# A minibinder for barrier to autointegration factor

Let's begin with the surface our binder covers: a largely helical patch of barrier to autointegration factor from Strongyloides papillosus, where aromatic rings and methionines lie among charged residues and loops.

The target sequence: MSPTKKFQNFTERPMGDKKVKAIPGVGNVLSKKFRDGGIVKAFQLYGMYLFMGKDDNEFKEWLKSQFHVDAVNIDQITESISEYARRHK

The starting minibinder, an acidic loop followed by two helices: SDEDDDDDDDDDDDDDDDDVSLEEIEEDFANQLKMVERRAEELLRRALESSGGSSEDIERVIEKVARRVRDFKKENSEMKREIKEEKKEKKAKS

A model of the two together, with the target as the first chain:
Amino acid sequence: MSPTKKFQNFTERPMGDKKVKAIPGVGNVLSKKFRDGGIVKAFQLYGMYLFMGKDDNEFKEWLKSQFHVDAVNIDQITESISEYARRHK
Amino acid sequence: SDEDDDDDDDDDDDDDDDDVSLEEIEEDFANQLKMVERRAEELLRRALESSGGSSEDIERVIEKVARRVRDFKKENSEMKREIKEEKKEKKAKS
């Protein structure tokens, strides 16, 4: 399965202070939802993932309950963040 | 009906990382800590609701959450230092 260019860009480079929209699975609509909830930078989502002990299921449940993210986007975001965590430990 | 966030390929309009100040980075990390604290409180509330008041179960969740907060603060502090160092280097070169 070929990864998208966005997925490659996100997982291969340091996250830095990129906006949350840089994460695969986050478009304009979801970016606004995150911003309204206080999440403007990608590292803020990554920090929540780390806080949850890199537990994919806990992270997915949080995304769904806090921001009502659809399952397809939840899967994309979680896959991108978990792969980033594996590559940049 | 929520497939509006379809980004199959290239997303090239993210110039949002322009000249971000060190003060803004500090605020973003402070907001991140607030989010962690809010989630930690929620986890503790859930443990109280589900445990029926078992003090041993509640203490276990408190310890787990406290360890997570400590580990997060340590890693968060290191990440903040790295980002600030990168910003100082880029500023000195430009």

Every structure and binding change here is a computational prediction, not an experimental observation. Each trial edits the working design, meaning the best so far, and is compared with it.

## The acidic loop and the helical face

Trial 1 changes aspartate 2 to asparagine, where the binder's loop lies near target Asp70. Predicted binding is on par with the working design, so we keep aspartate. Asn2 finds no lasting partner, suggesting that the repulsion it removes matters little.

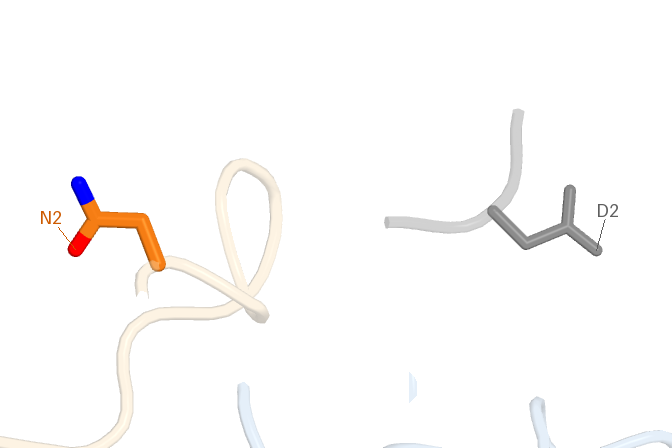
Aspartate 2 to asparagine, overlaid on the new pose, with old side chain gray and new orange; target residues, blue elsewhere, are out of range. Here and below, any dashes link polar atoms that lie close in one sampled model; only those that persist from model to model count as bonds in the text.

Trial 2 changes aspartate 5 to tyrosine in the loop and valine 36 to phenylalanine in helix 1. The originals touch target Gly27 and Phe51, respectively. The variant is modelled as a weaker binder and dropped. Its placement is uncertain; either ring could crowd the interface.

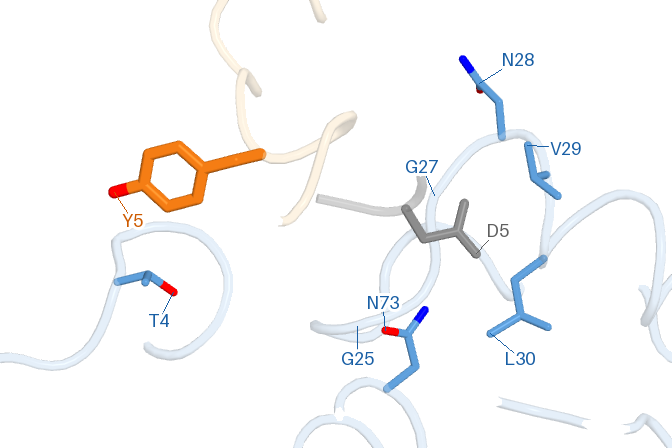
Aspartate 5 to tyrosine, overlaid on the earlier pose near target Gly27, Asn28 and Val29.

Trial 3 takes alanine 40 to aspartate in helix 1 and lysine 87 to arginine in helix 2. The alanine grazes target Phe51, and the lysine forms a salt bridge with target Asp17. The binder is expected to bind far less readily, so neither stays. No reliable arrangement emerges. A carboxylate beside a nonpolar ring may be costly, though the arginine could also contribute.

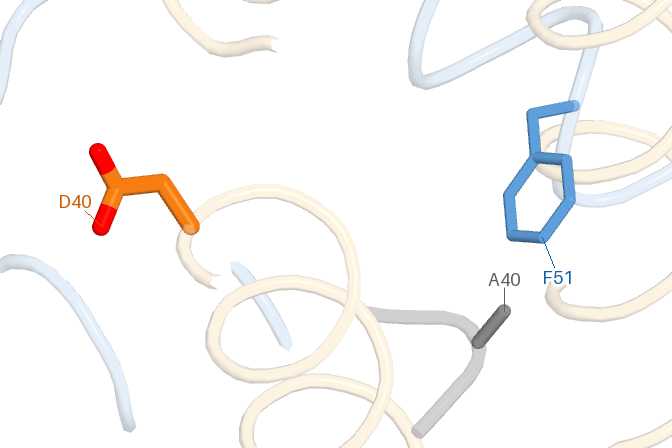
Alanine 40 to aspartate, overlaid on the earlier pose beside target Phe51.

Trial 4 changes arginine 46 to leucine in helix 1 and glutamate 75 to leucine in helix 2. The arginine pairs with target Glu61, while the glutamate rests against target Leu50. These edits leave computed binding about where it was, and we keep neither. Leu46 loses the salt bridge, Leu75 still meets Leu50, and binder Gln32 picks up target Met48. The bridge may be dispensable, or the effects may cancel.

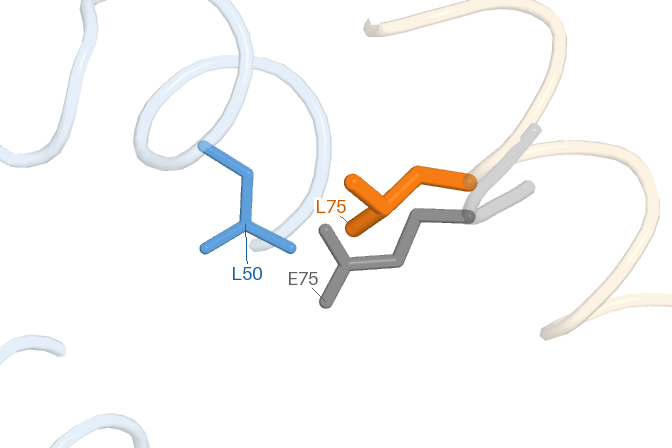
Glutamate 75 to leucine, beside target Leu50.

## Around the aromatic patch

Trial 5 changes methionine 35 to arginine, where helix 1 meets target Ile39. Predicted binding is tighter, and this becomes the working design. Arg35 retains that contact, reaches target Met48 and hydrogen-bonds to the backbone of target Gly38. Its nonpolar stem and polar tip apparently suit this edge of the patch, even though binder Arg39, Arg46 and Met79 lose target Met52, Glu61 and Phe43, respectively.

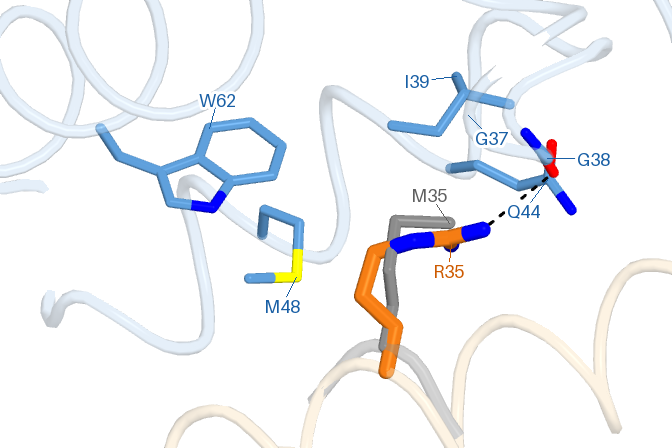
Methionine 35 to arginine, with target Gly38, Ile39 and Met48.

Trial 6 takes phenylalanine 29 to histidine, where helix 1 leans on target Phe43. The model makes this a far weaker binder, so phenylalanine stays. The variant cannot be placed with confidence, but a smaller, more polar ring probably covers Phe43 less well.

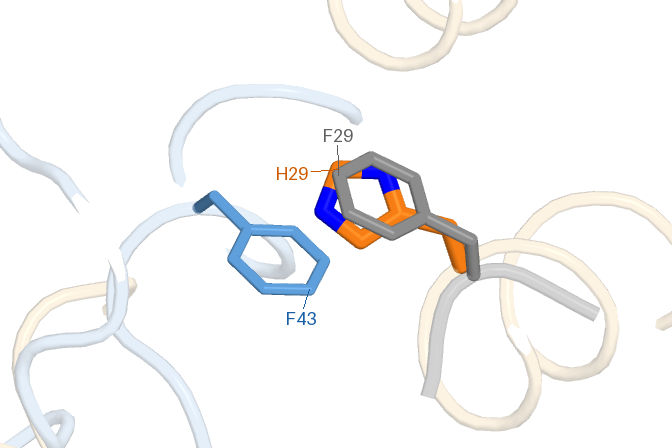
Phenylalanine 29 to histidine, overlaid on the earlier pose beside target Phe43.

Trial 7 changes methionine 79 to arginine, where helix 2 contacts target Tyr46. The binder is predicted to engage far less readily, and we discard the edit. There is no dependable pose to inspect; plausibly, the arginine would bury a charge where flexible, nonpolar methionine fits.

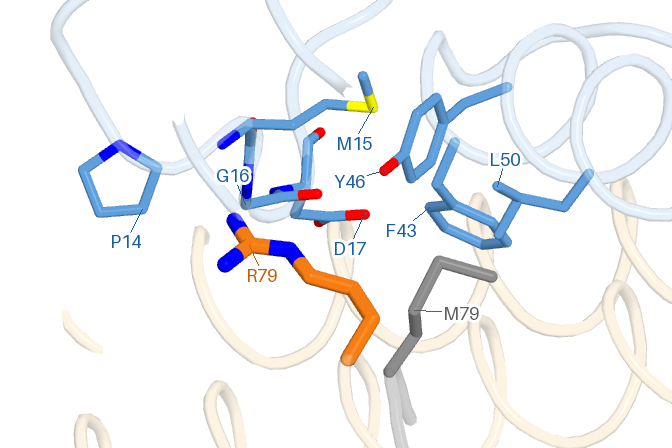
Methionine 79 to arginine, overlaid on the earlier pose near target Phe43, Tyr46 and Leu50.

Trial 8 combines alanine 40 to leucine, at the edge of target Phe51, with phenylalanine 72 to methionine, where helix 2 covers target Gly47 and Phe51. Together they sharply reduce modelled binding and are dropped. With the placement unresolved, we can suspect crowding by leucine, loss of the flat ring, or both.

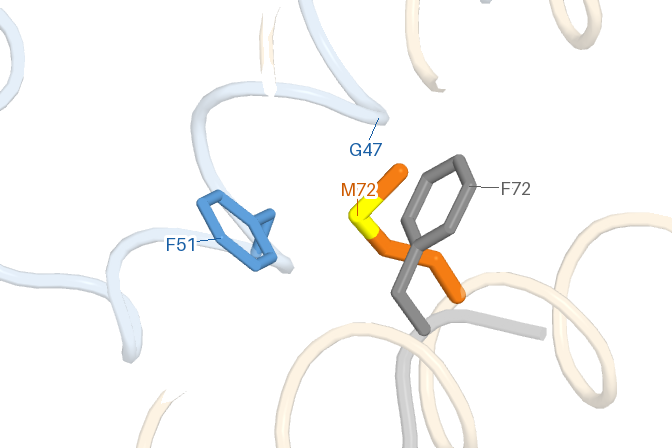
Phenylalanine 72 to methionine, overlaid on the earlier pose with target Gly47 and Phe51.

## From the loop into helix 1

Trial 9 changes aspartate 14 to arginine and aspartate 16 to glycine. Neither loop residue has a regular partner on the target. The computed complex is tighter, so both edits carry forward. The binder shifts and its Gln32 leaves target Met48, yet neither new residue makes a stable contact. The contacts don't explain this gain.

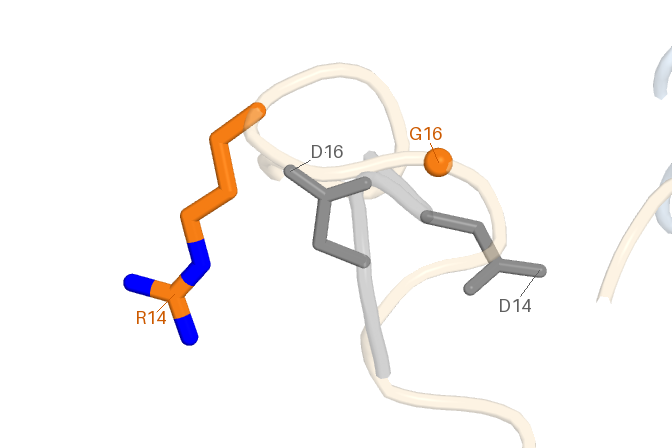
Aspartate 14 to arginine and aspartate 16 to glycine, overlaid on the new pose, with no target residue near enough to draw.

Trial 10 takes valine 20 to serine, where the loop brushes target Asp17 and Lys41. This is predicted to be a stronger binder, and we adopt it. Ser20 sits against that aspartate and hydrogen-bonds to the lysine, while binder Ile25 also gains target Asp17. A small hydroxyl group seems well matched to these charged neighbours.

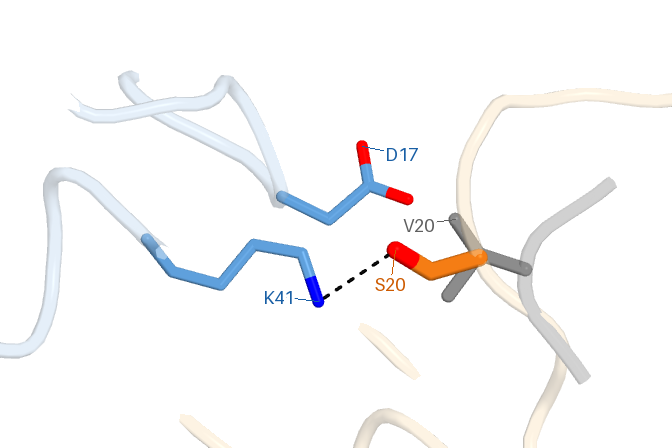
Valine 20 to serine, with target Asp17 and Lys41.

Trial 11 changes arginine 39 to tyrosine, where helix 1 lies across target Met48, Phe51 and Trp62. The variant is expected to bind far less readily, so arginine remains. No trustworthy pose results; perhaps a rigid ring cannot follow the path of arginine's flexible chain.

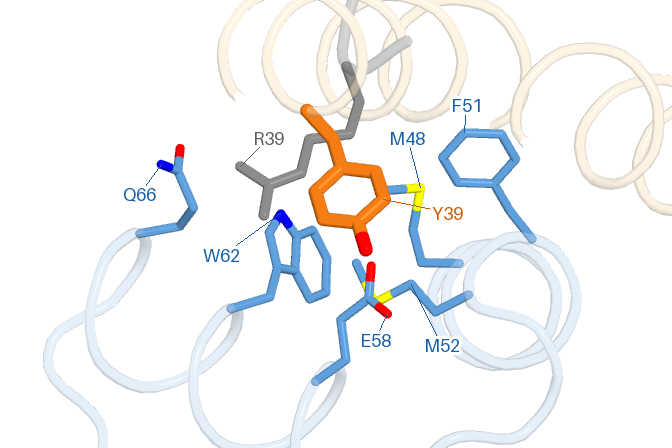
Arginine 39 to tyrosine, overlaid on the earlier pose near target Met48, Phe51 and Trp62.

## Near target Asp17 and Leu50

Trial 12 changes serine 20 to leucine and lysine 87 to methionine. Both originals contact target Asp17, and the serine also bonds to target Lys41. The pair greatly reduces predicted binding and is set aside. Neither replacement holds a contact. Losing polar partners is the likely cost, although we cannot divide it between the edits.

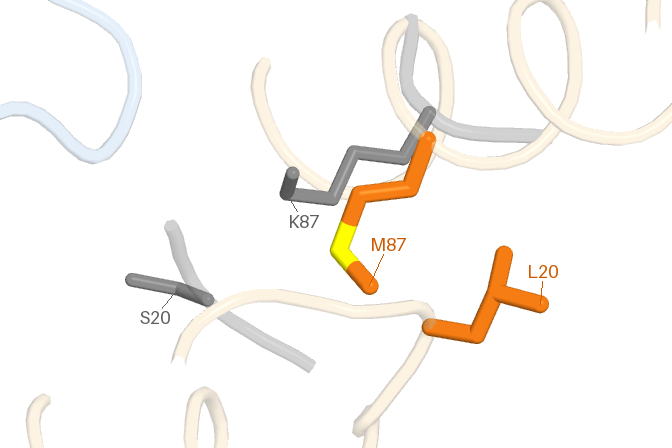
Serine 20 to leucine and lysine 87 to methionine, overlaid on the new pose, with no target residue in range.

Trial 13 takes isoleucine 25 to serine in helix 1 and glutamate 75 to glutamine in helix 2. The originals touch target Asp17 and Leu50, respectively. Modelled binding is far looser, so we retain neither. Ser25 hydrogen-bonds to target Asp17 and Gln75 keeps Leu50, but the binder moves and its Ser20 stops resting against that aspartate. The isoleucine's bulk may help seat the helix, though the glutamine's effect isn't isolated.

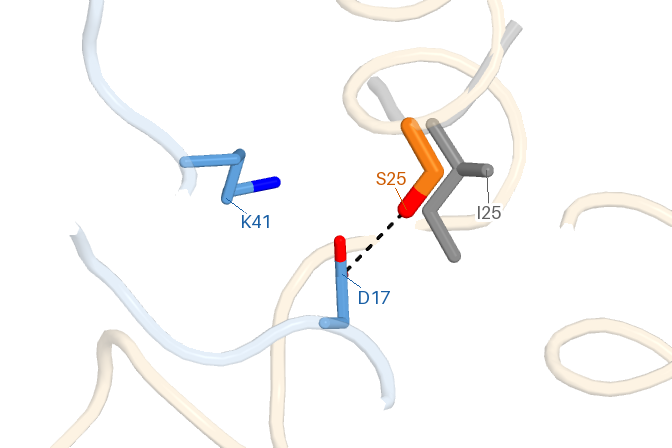
Isoleucine 25 to serine, with target Asp17 and Lys41.

Trial 14 changes glutamate 27 to glutamine, at a helix 1 position without a steady partner, and glutamate 75 to alanine, against target Leu50. The result is computed to be a stronger binder and becomes the working design. Gln27 stays unengaged, and Ala75 only skims Leu50. Reduced negative charge might help, but the contacts offer no explanation.

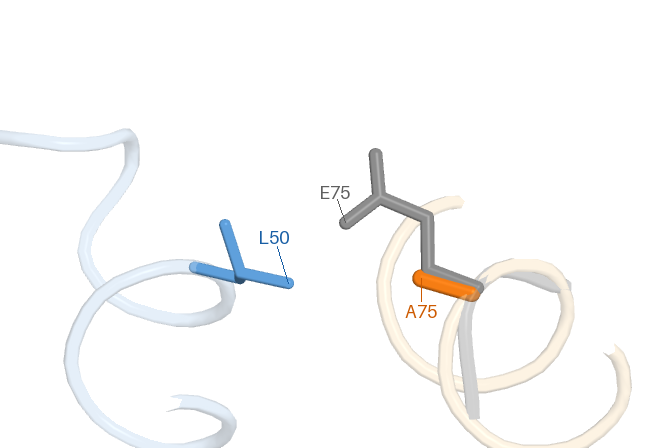
Glutamate 75 to alanine, beside target Leu50.

Trial 15 changes isoleucine 83 to asparagine, where helix 2 covers target Gly16 and Phe43. The binder is predicted to bind less readily, so isoleucine stays. Asn83 adds a hydrogen bond to Gly16's backbone but loses Phe43. In the shifted pose, target Asp17 loses binder Ile25 and Lys87, bonds to binder Ser20, and lies near the like-charged binder Asp28. The new hydrogen bonds apparently cannot cover those costs.

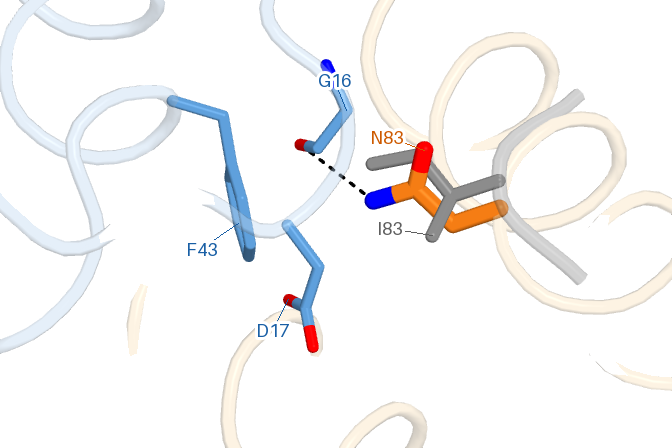
Isoleucine 83 to asparagine, with target Gly16, Asp17 and Phe43.

Trial 16 changes the binder's own aspartate 17 to leucine in the loop and asparagine 31 to aspartate in helix 1. The first lightly touches target Asp17 and Lys19, the second target Gln44. Modelled binding is essentially unchanged, and neither edit is kept. Leu17 meets target Lys18, while Asp31 still just grazes Gln44, suggesting that both positions are peripheral.

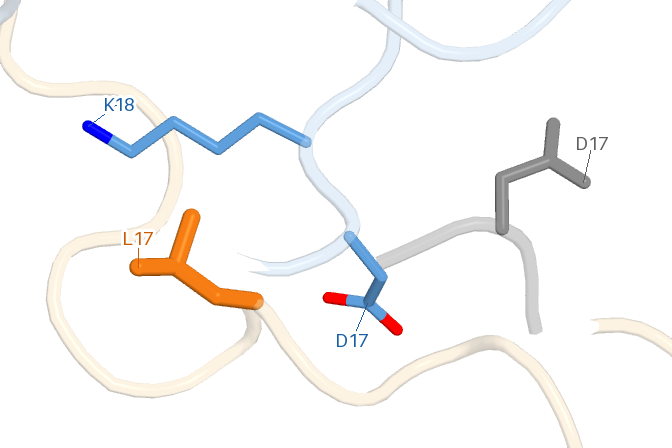
Binder aspartate 17 to leucine, overlaid on the new pose with target Asp17 and Lys18.

## The whole interface

The best design overall comes from trial 14. It carries Arg14, Gly16, Ser20, Gln27, Arg35 and Ala75, and is predicted to bind far better than the start, with a confidently modelled interface.

Its sequence: SDEDDDDDDDDDDRDGDDDSSLEEIEQDFANQLKRVERRAEELLRRALESSGGSSEDIERVIEKVARRVRDFKKANSEMKREIKEEKKEKKAKS

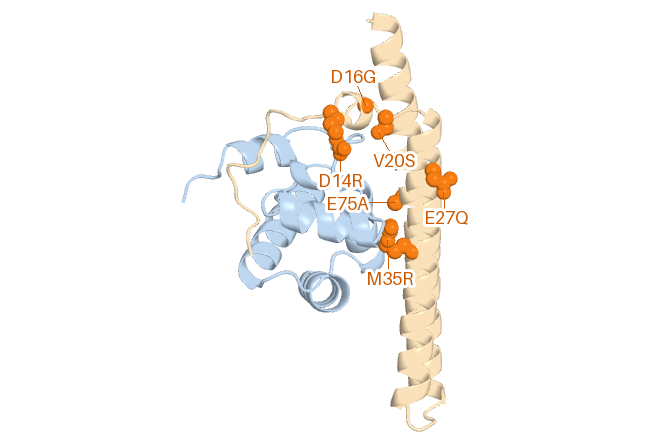
The final complex, with target pale blue, binder pale orange and side chains that differ from the start as orange spheres.

So what does this target want? The predictions favor nonpolar cover for its aromatic patch: binder Phe29 and Ile83 on target Phe43, and binder Met79 on target Tyr46. Binder Val36, Ala40 and Phe72 seem to suit target Phe51, though they are only tested in paired edits. Long, flexible arginines are favored at binder position 35, reaching the backbone of target Gly38, and at 39, spanning target Met48, Phe51 and Trp62.

Around target Asp17 and Lys41, the predictions favor a small, polar Ser20 on the binder, probably supported by Ile25 and Lys87. A less acidic binder may also help. They argue against making the nonpolar contacts polar, even for a new hydrogen bond, and against adding rings, bulk or negative charge to helix 1 beside target Phe51.